# Designing a nanobody against FliT

The target was the flagellar protein FliT from a Vulcanimicrobiota bacterium: MLPSDSPARSAALAEIGALESSCAELEAALQEHDWERLDTAIGTARRITHALEKELEREDLDRDEAFDDFVRERLERIHAIRDRQIVRLSAYHEELGERLKTFVKFKAYARSIGANSIPPRRAGLDSQQ

The starting nanobody, numbered sequentially like the target: DVQLVESGGGSVQAGGSLRLSCAASGKTISTYIMGWFRQAPGKEREGVAAGFTETGSTYYADSVKGRFTVSLDNAENTVYLQMNSLKPEDTALYYCAAAPLEVESTLKPKLYFYWGQGTQVTVSS

All structures and binding outcomes here were predicted, not measured.

## 1. Positions 31, 111 and 114

The first design changed Thr31 to Ile, Leu111 to Gln and Tyr114 to Thr. In CDR1, Thr31 had hydrogen-bonded to FliT's His79. In CDR3, Leu111 had rested against FliT's Leu56 and Glu57, and Tyr114 against Arg72 and Glu76. This variant was predicted to lower affinity, so the starting design remained the baseline. No reliable binding arrangement emerged, leaving the cause unclear.

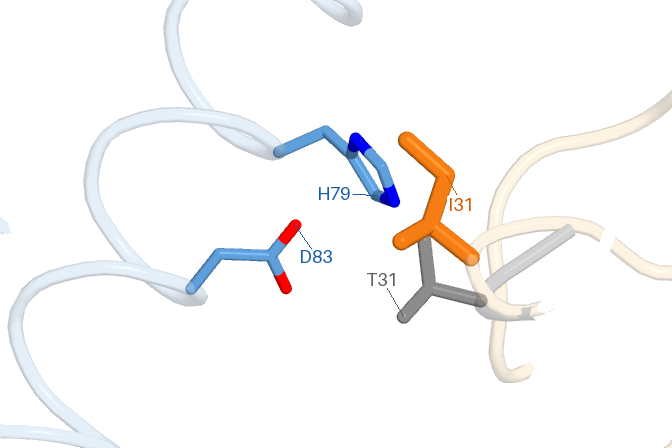
Thr31 to Ile, overlaid on the earlier pose near FliT's His79 and Asp83, with the old side chain gray, the new orange and target residues blue. Throughout, dashed lines are the polar contacts of just the one model drawn; the text goes by what most predictions agree on, which may be fewer bonds.

## 2. Positions 101 and 104

Two CDR3 replacements followed: Leu101 to Ser and Glu104 to Asn. The leucine had touched FliT's Leu75, and the glutamate's backbone had hydrogen-bonded to FliT's Glu53. With these introduced, the nanobody became a weaker predicted binder. Its placement was uncertain, though small, polar serine plausibly gave up useful hydrophobic contact.

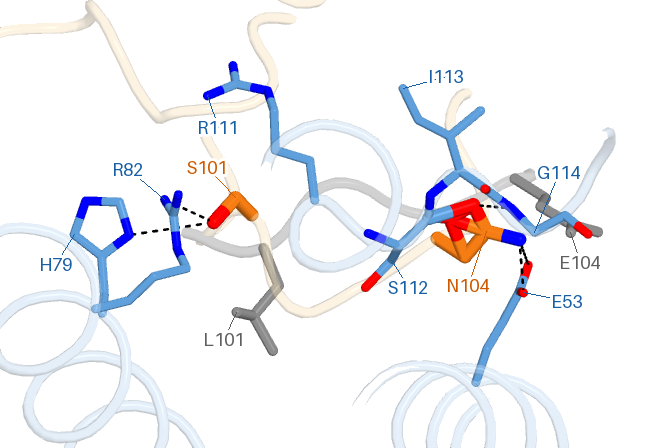
Leu101 to Ser and Glu104 to Asn, with target residues including Glu53, His79 and Arg82.

## 3. Positions 101 and 103

This design changed Leu101 to Trp and Val103 to Leu, residues that had lain against FliT's Leu75 and Glu53, respectively. Binding looked likely to be far better, and this became the baseline. Both kept their partners while the nanobody shifted, bringing its Lys108 against FliT's Glu57. Larger hydrophobic side chains may have filled the interface better, though their contributions could not be separated.

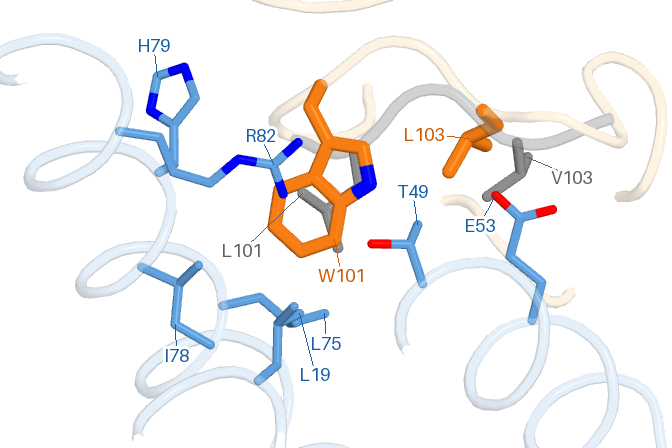
Leu101 to Trp and Val103 to Leu, with target residues including Thr49, Glu53 and Leu75.

## 4. Positions 27 and 110

The replacements were Lys27 to Trp and Lys110 to Arg. Lys27 had formed a salt bridge with FliT's Glu76, while Lys110 had touched FliT's Glu57 and made a backbone hydrogen bond to Arg63. The pair was predicted to reduce affinity and was dropped. In a shifted pose, Trp27 found no stable partner. Arg110 gained hydrogen bonds to FliT's backbone but sat near the positive Arg63, so repulsion may have compounded the lost salt bridge.

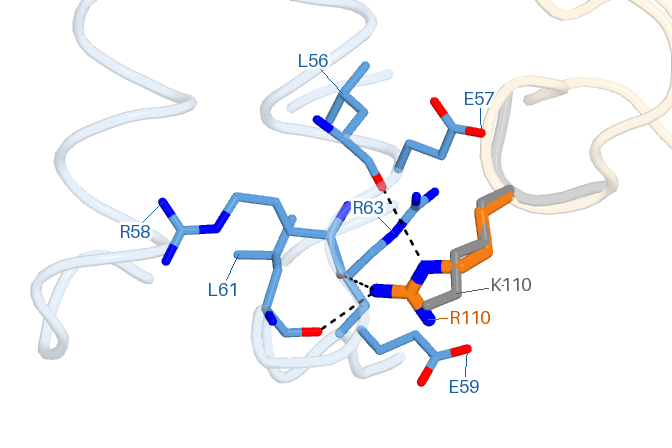
Lys110 to Arg, with target residues including Leu56, Arg58, Leu61 and Arg63.

## 5. Positions 101 and 103

Next came Trp101 to Phe and Leu103 to Ile, at the contacts with FliT's Leu75 and Glu53. The modelled nanobody was neither a tighter nor a weaker binder, and the baseline stood. Both contacts survived a shift in pose, and Phe101 also reached FliT's Thr49. Hydrophobic bulk seemed to matter more here than exact shape.

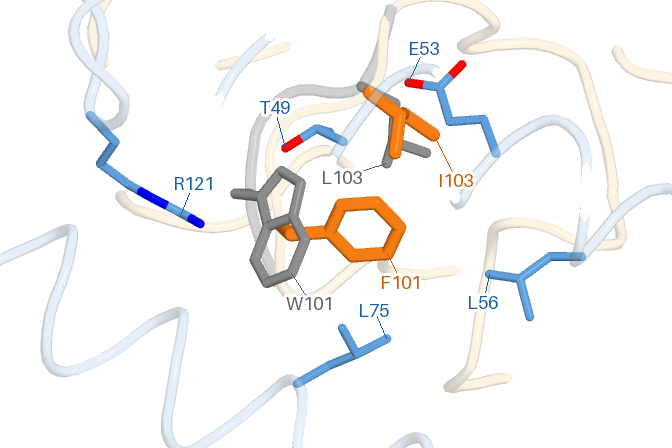
Trp101 to Phe and Leu103 to Ile, with the old binder overlaid on the new pose near FliT's Thr49, Glu53 and Leu75.

## 6. Positions 32, 105 and 111

This design changed Tyr32 to Phe, Ser105 to Asp and Leu111 to Val. On FliT, Tyr32 had hydrogen-bonded to Glu76, Ser105's backbone had bonded to Glu53, and Leu111 had covered Glu53, Leu56 and Glu57. Binding was expected to be far poorer, and no dependable pose was found. Losing a hydroxyl, adding negative charge near glutamates and shortening a hydrophobic side chain could each have contributed.

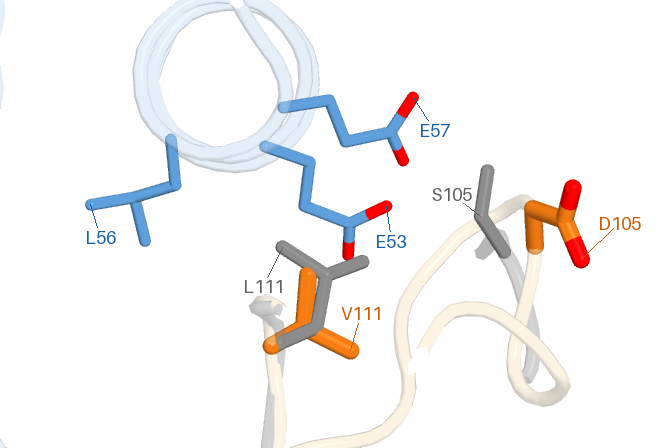
Leu111 to Val and Ser105 to Asp, overlaid on the earlier pose near FliT's Glu53, Leu56 and Glu57.

## 7. Positions 31 and 32

In CDR1, the design changed Thr31 to Ser and Tyr32 to His, residues that had hydrogen-bonded to FliT's His79 and Glu76, respectively. The variant was predicted to preserve affinity and did not displace the baseline. The new side chains maintained those bonds, which probably explains the tolerance.

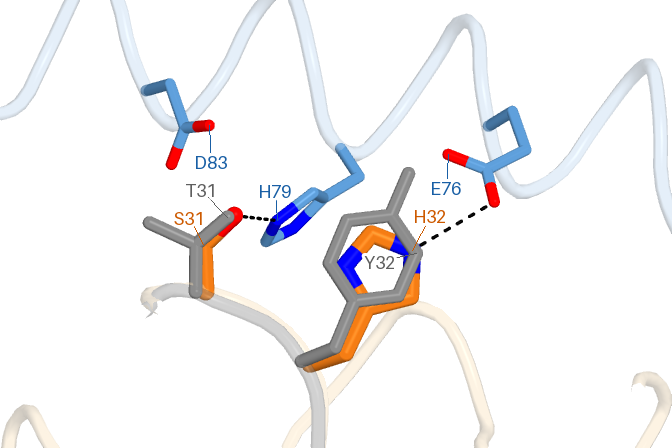
Thr31 to Ser and Tyr32 to His, with FliT's Glu76, His79 and Asp83.

## 8. Positions 103 and 111

The replacements were Leu103 to Ile, beside FliT's Glu53, and Leu111 to Tyr, beside FliT's Glu53, Leu56 and Glu57. Once they were introduced, the nanobody became a much weaker predicted binder, without a trustworthy pose. Ile103 had been tolerated in design 5, so suspicion fell on Tyr111. Gln and Val there had also accompanied losses, suggesting a site fitted to leucine.

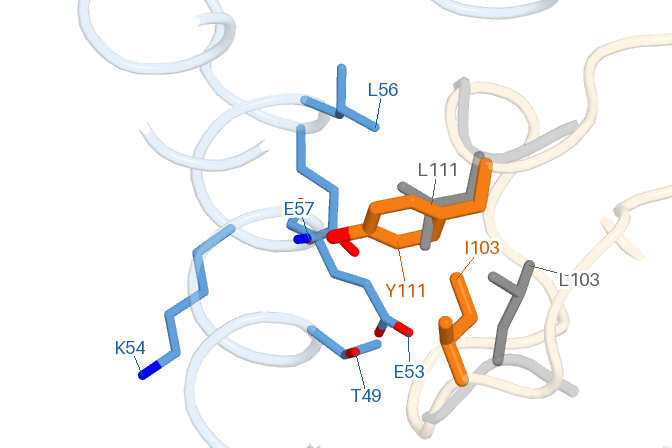
Leu111 to Tyr and Leu103 to Ile, overlaid on the earlier pose near FliT's Glu53, Leu56 and Glu57.

## 9. Positions 100 and 104

This design changed Pro100 to Arg and Glu104 to Gln. Pro100 had leaned on FliT's His79, and Glu104 on FliT's His50 and Glu53. Binding was likely to be poorer, according to the prediction. Gln104 kept its contacts and Arg100 gained a salt bridge with FliT's Asp83, but the nanobody's Thr31 lost its hydrogen bonds to His79. The long arginine may have disturbed that neighboring anchor.

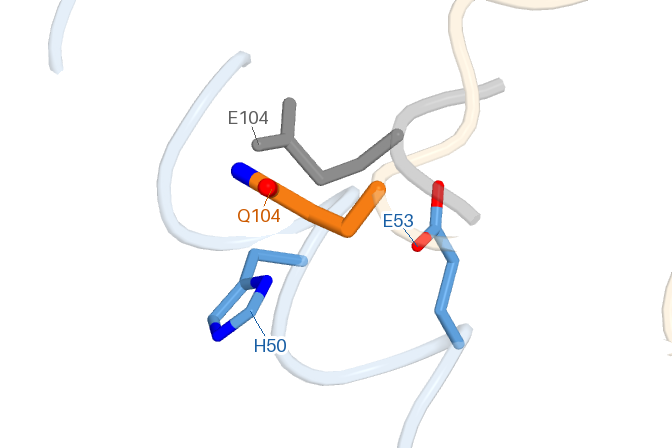
Glu104 to Gln, with FliT's His50 and Glu53.

## 10. Positions 31, 100 and 106

Three replacements came together: Thr31 to Ser, Pro100 to His and Thr106 to Pro. The first two sites had contacted FliT's His79, while Thr106 had no regular partner. The variant was predicted to enhance affinity and became the baseline.

In a shifted pose, Ser31 hydrogen-bonded to FliT's His79 and Asp83. His100 nestled against FliT's Leu75, Glu76 and His79, hydrogen-bonding to Glu76. A compact polar ring seemed to suit this mixed surface, although Pro106, still without lasting contact, might have helped by stiffening the loop.

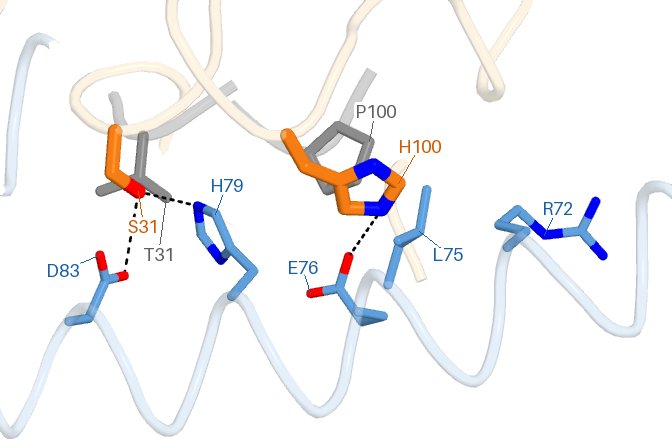
Pro100 to His and Thr31 to Ser, with target residues including Leu75, Glu76, His79 and Asp83.

## 11. Positions 52 and 113

The design changed Phe52 to Asp and Phe113 to Leu. Phe52, in CDR2, had only grazed FliT's Lys101, whereas Phe113 had sat among FliT's Leu56, Arg63, Asp68, Val71, Arg72 and Leu75. The nanobody became a far weaker predicted binder and could not be placed reliably. Leucine may have underfilled that pocket, but Asp52 could also have been responsible.

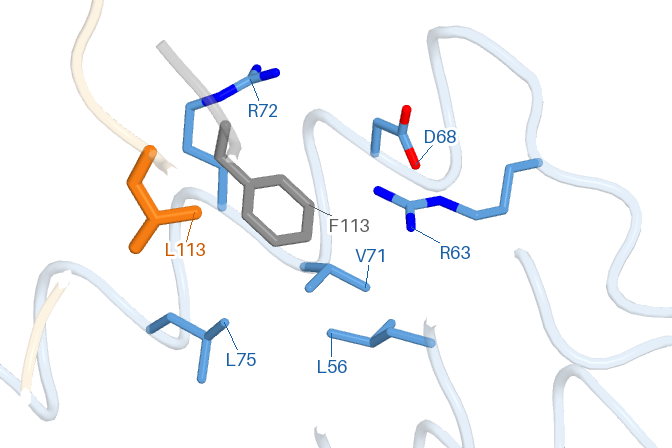
Phe113 to Leu, with target residues including Leu56, Val71, Arg72 and Leu75.

## 12. Positions 100, 104 and 114

Here the replacements were His100 to Tyr, Glu104 to Met and Tyr114 to Glu. His100 and Tyr114 had hydrogen-bonded to FliT's Glu76, and Glu104's backbone to FliT's Glu53. With these made, binding was expected to be poorer. Met104 retained the backbone bond, but both bonds to Glu76 disappeared, as did the one from the nanobody's Tyr32. Glu114 also placed negative charge beside Glu76, probably adding repulsion.

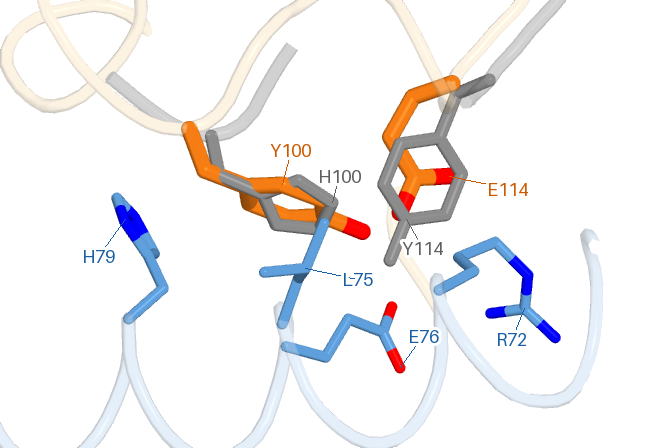
His100 to Tyr and Tyr114 to Glu, with FliT's Arg72, Leu75, Glu76 and His79.

## 13. Positions 31 and 52

This design changed Ser31 to Leu and Phe52 to Lys. Ser31 had bonded to FliT's His79 and Asp83, and Phe52 had brushed FliT's Lys101. The variant was predicted to lower affinity sharply. The pose moved, and neither new residue held a contact. Leucine, like isoleucine earlier, lacked the hydroxyl that position 31 seemed to need. Both Phe52 replacements had also accompanied large losses, which its faint contact did not explain.

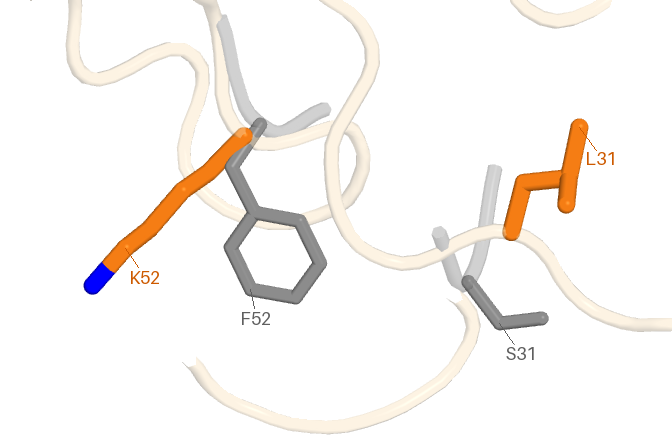
Ser31 to Leu and Phe52 to Lys, with the old binder overlaid on the new pose and no target residue close enough to draw.

## 14. Positions 31 and 108

The replacements were Ser31 to Thr, at FliT's His79 and Asp83, and Lys108 to Val, at FliT's Glu57. Predicted binding became neither tighter nor weaker, so the baseline stayed. Thr31 kept the bonds to His79 but not Asp83, and Val108 scarcely reached Glu57. The lost contacts appeared dispensable.

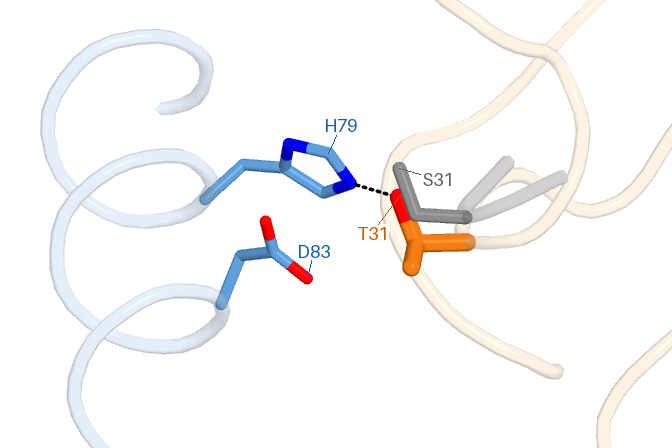
Ser31 to Thr, with FliT's His79 and Asp83.

## 15. Positions 33 and 114

This design changed Ile33 to Thr and Tyr114 to Asn. Ile33 had no persistent target contact, while Tyr114 had touched FliT's Arg72 and hydrogen-bonded to Glu76. Binding was predicted to be better, and this became the baseline.

Asn114 preserved both interactions with a smaller, neutral side chain. Thr33 stayed off the target, while the nanobody's Trp101 traded contacts with FliT's Leu19 and Ile78 for Leu52 and a hydrogen bond to Glu53. That resettling may have helped, but neither replacement was tested alone.

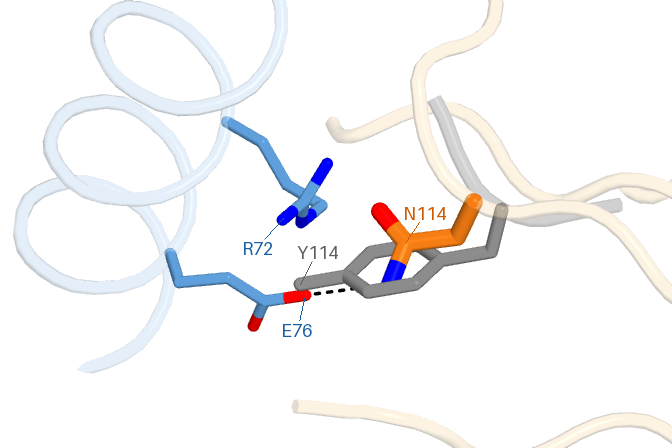
Tyr114 to Asn, with FliT's Arg72 and Glu76.

## What FliT wants from a binder

Design 15 was the best overall, with predicted binding far better than the start. It carried Ser31, Thr33, His100, Trp101, Leu103, Pro106 and Asn114: DVQLVESGGGSVQAGGSLRLSCAASGKTISSYTMGWFRQAPGKEREGVAAGFTETGSTYYADSVKGRFTVSLDNAENTVYLQMNSLKPEDTALYYCAAAHWELESPLKPKLYFNWGQGTQVTVSS

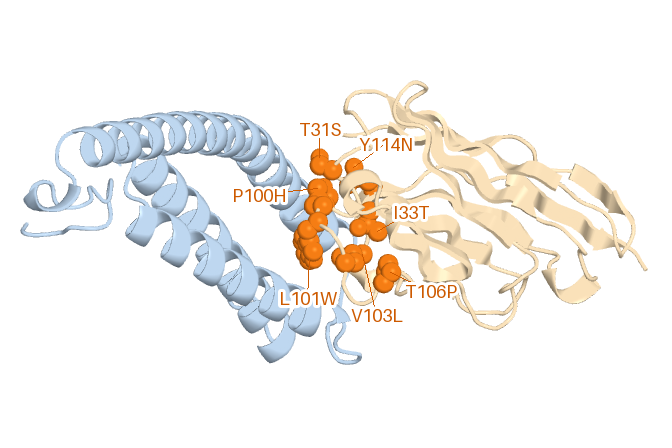
The final complex, with FliT pale blue, the nanobody pale orange and side chains differing from the start as orange spheres.

The predictions favored a hydrophobic CDR3 lying across FliT's helices around Leu56 and Leu75. On the nanobody, that meant Trp or Phe at 101, Leu or Ile at 103, Leu at 111 and Phe at 113.

They also favored polar partners for FliT's Glu76 and His79: Lys at 27, Ser or Thr at 31, Tyr or His at 32, His at 100 and Asn at 114. The nanobody's Glu104 and Ser105 added backbone hydrogen bonds to FliT's Glu53.

The predictions argued against hydrophobic residues at 31, negative charge near FliT's glutamates, arginine near its Arg63, and replacing the nanobody's Phe52, Leu111 or Phe113. Because every design combined replacements, these single-position preferences remain inferences.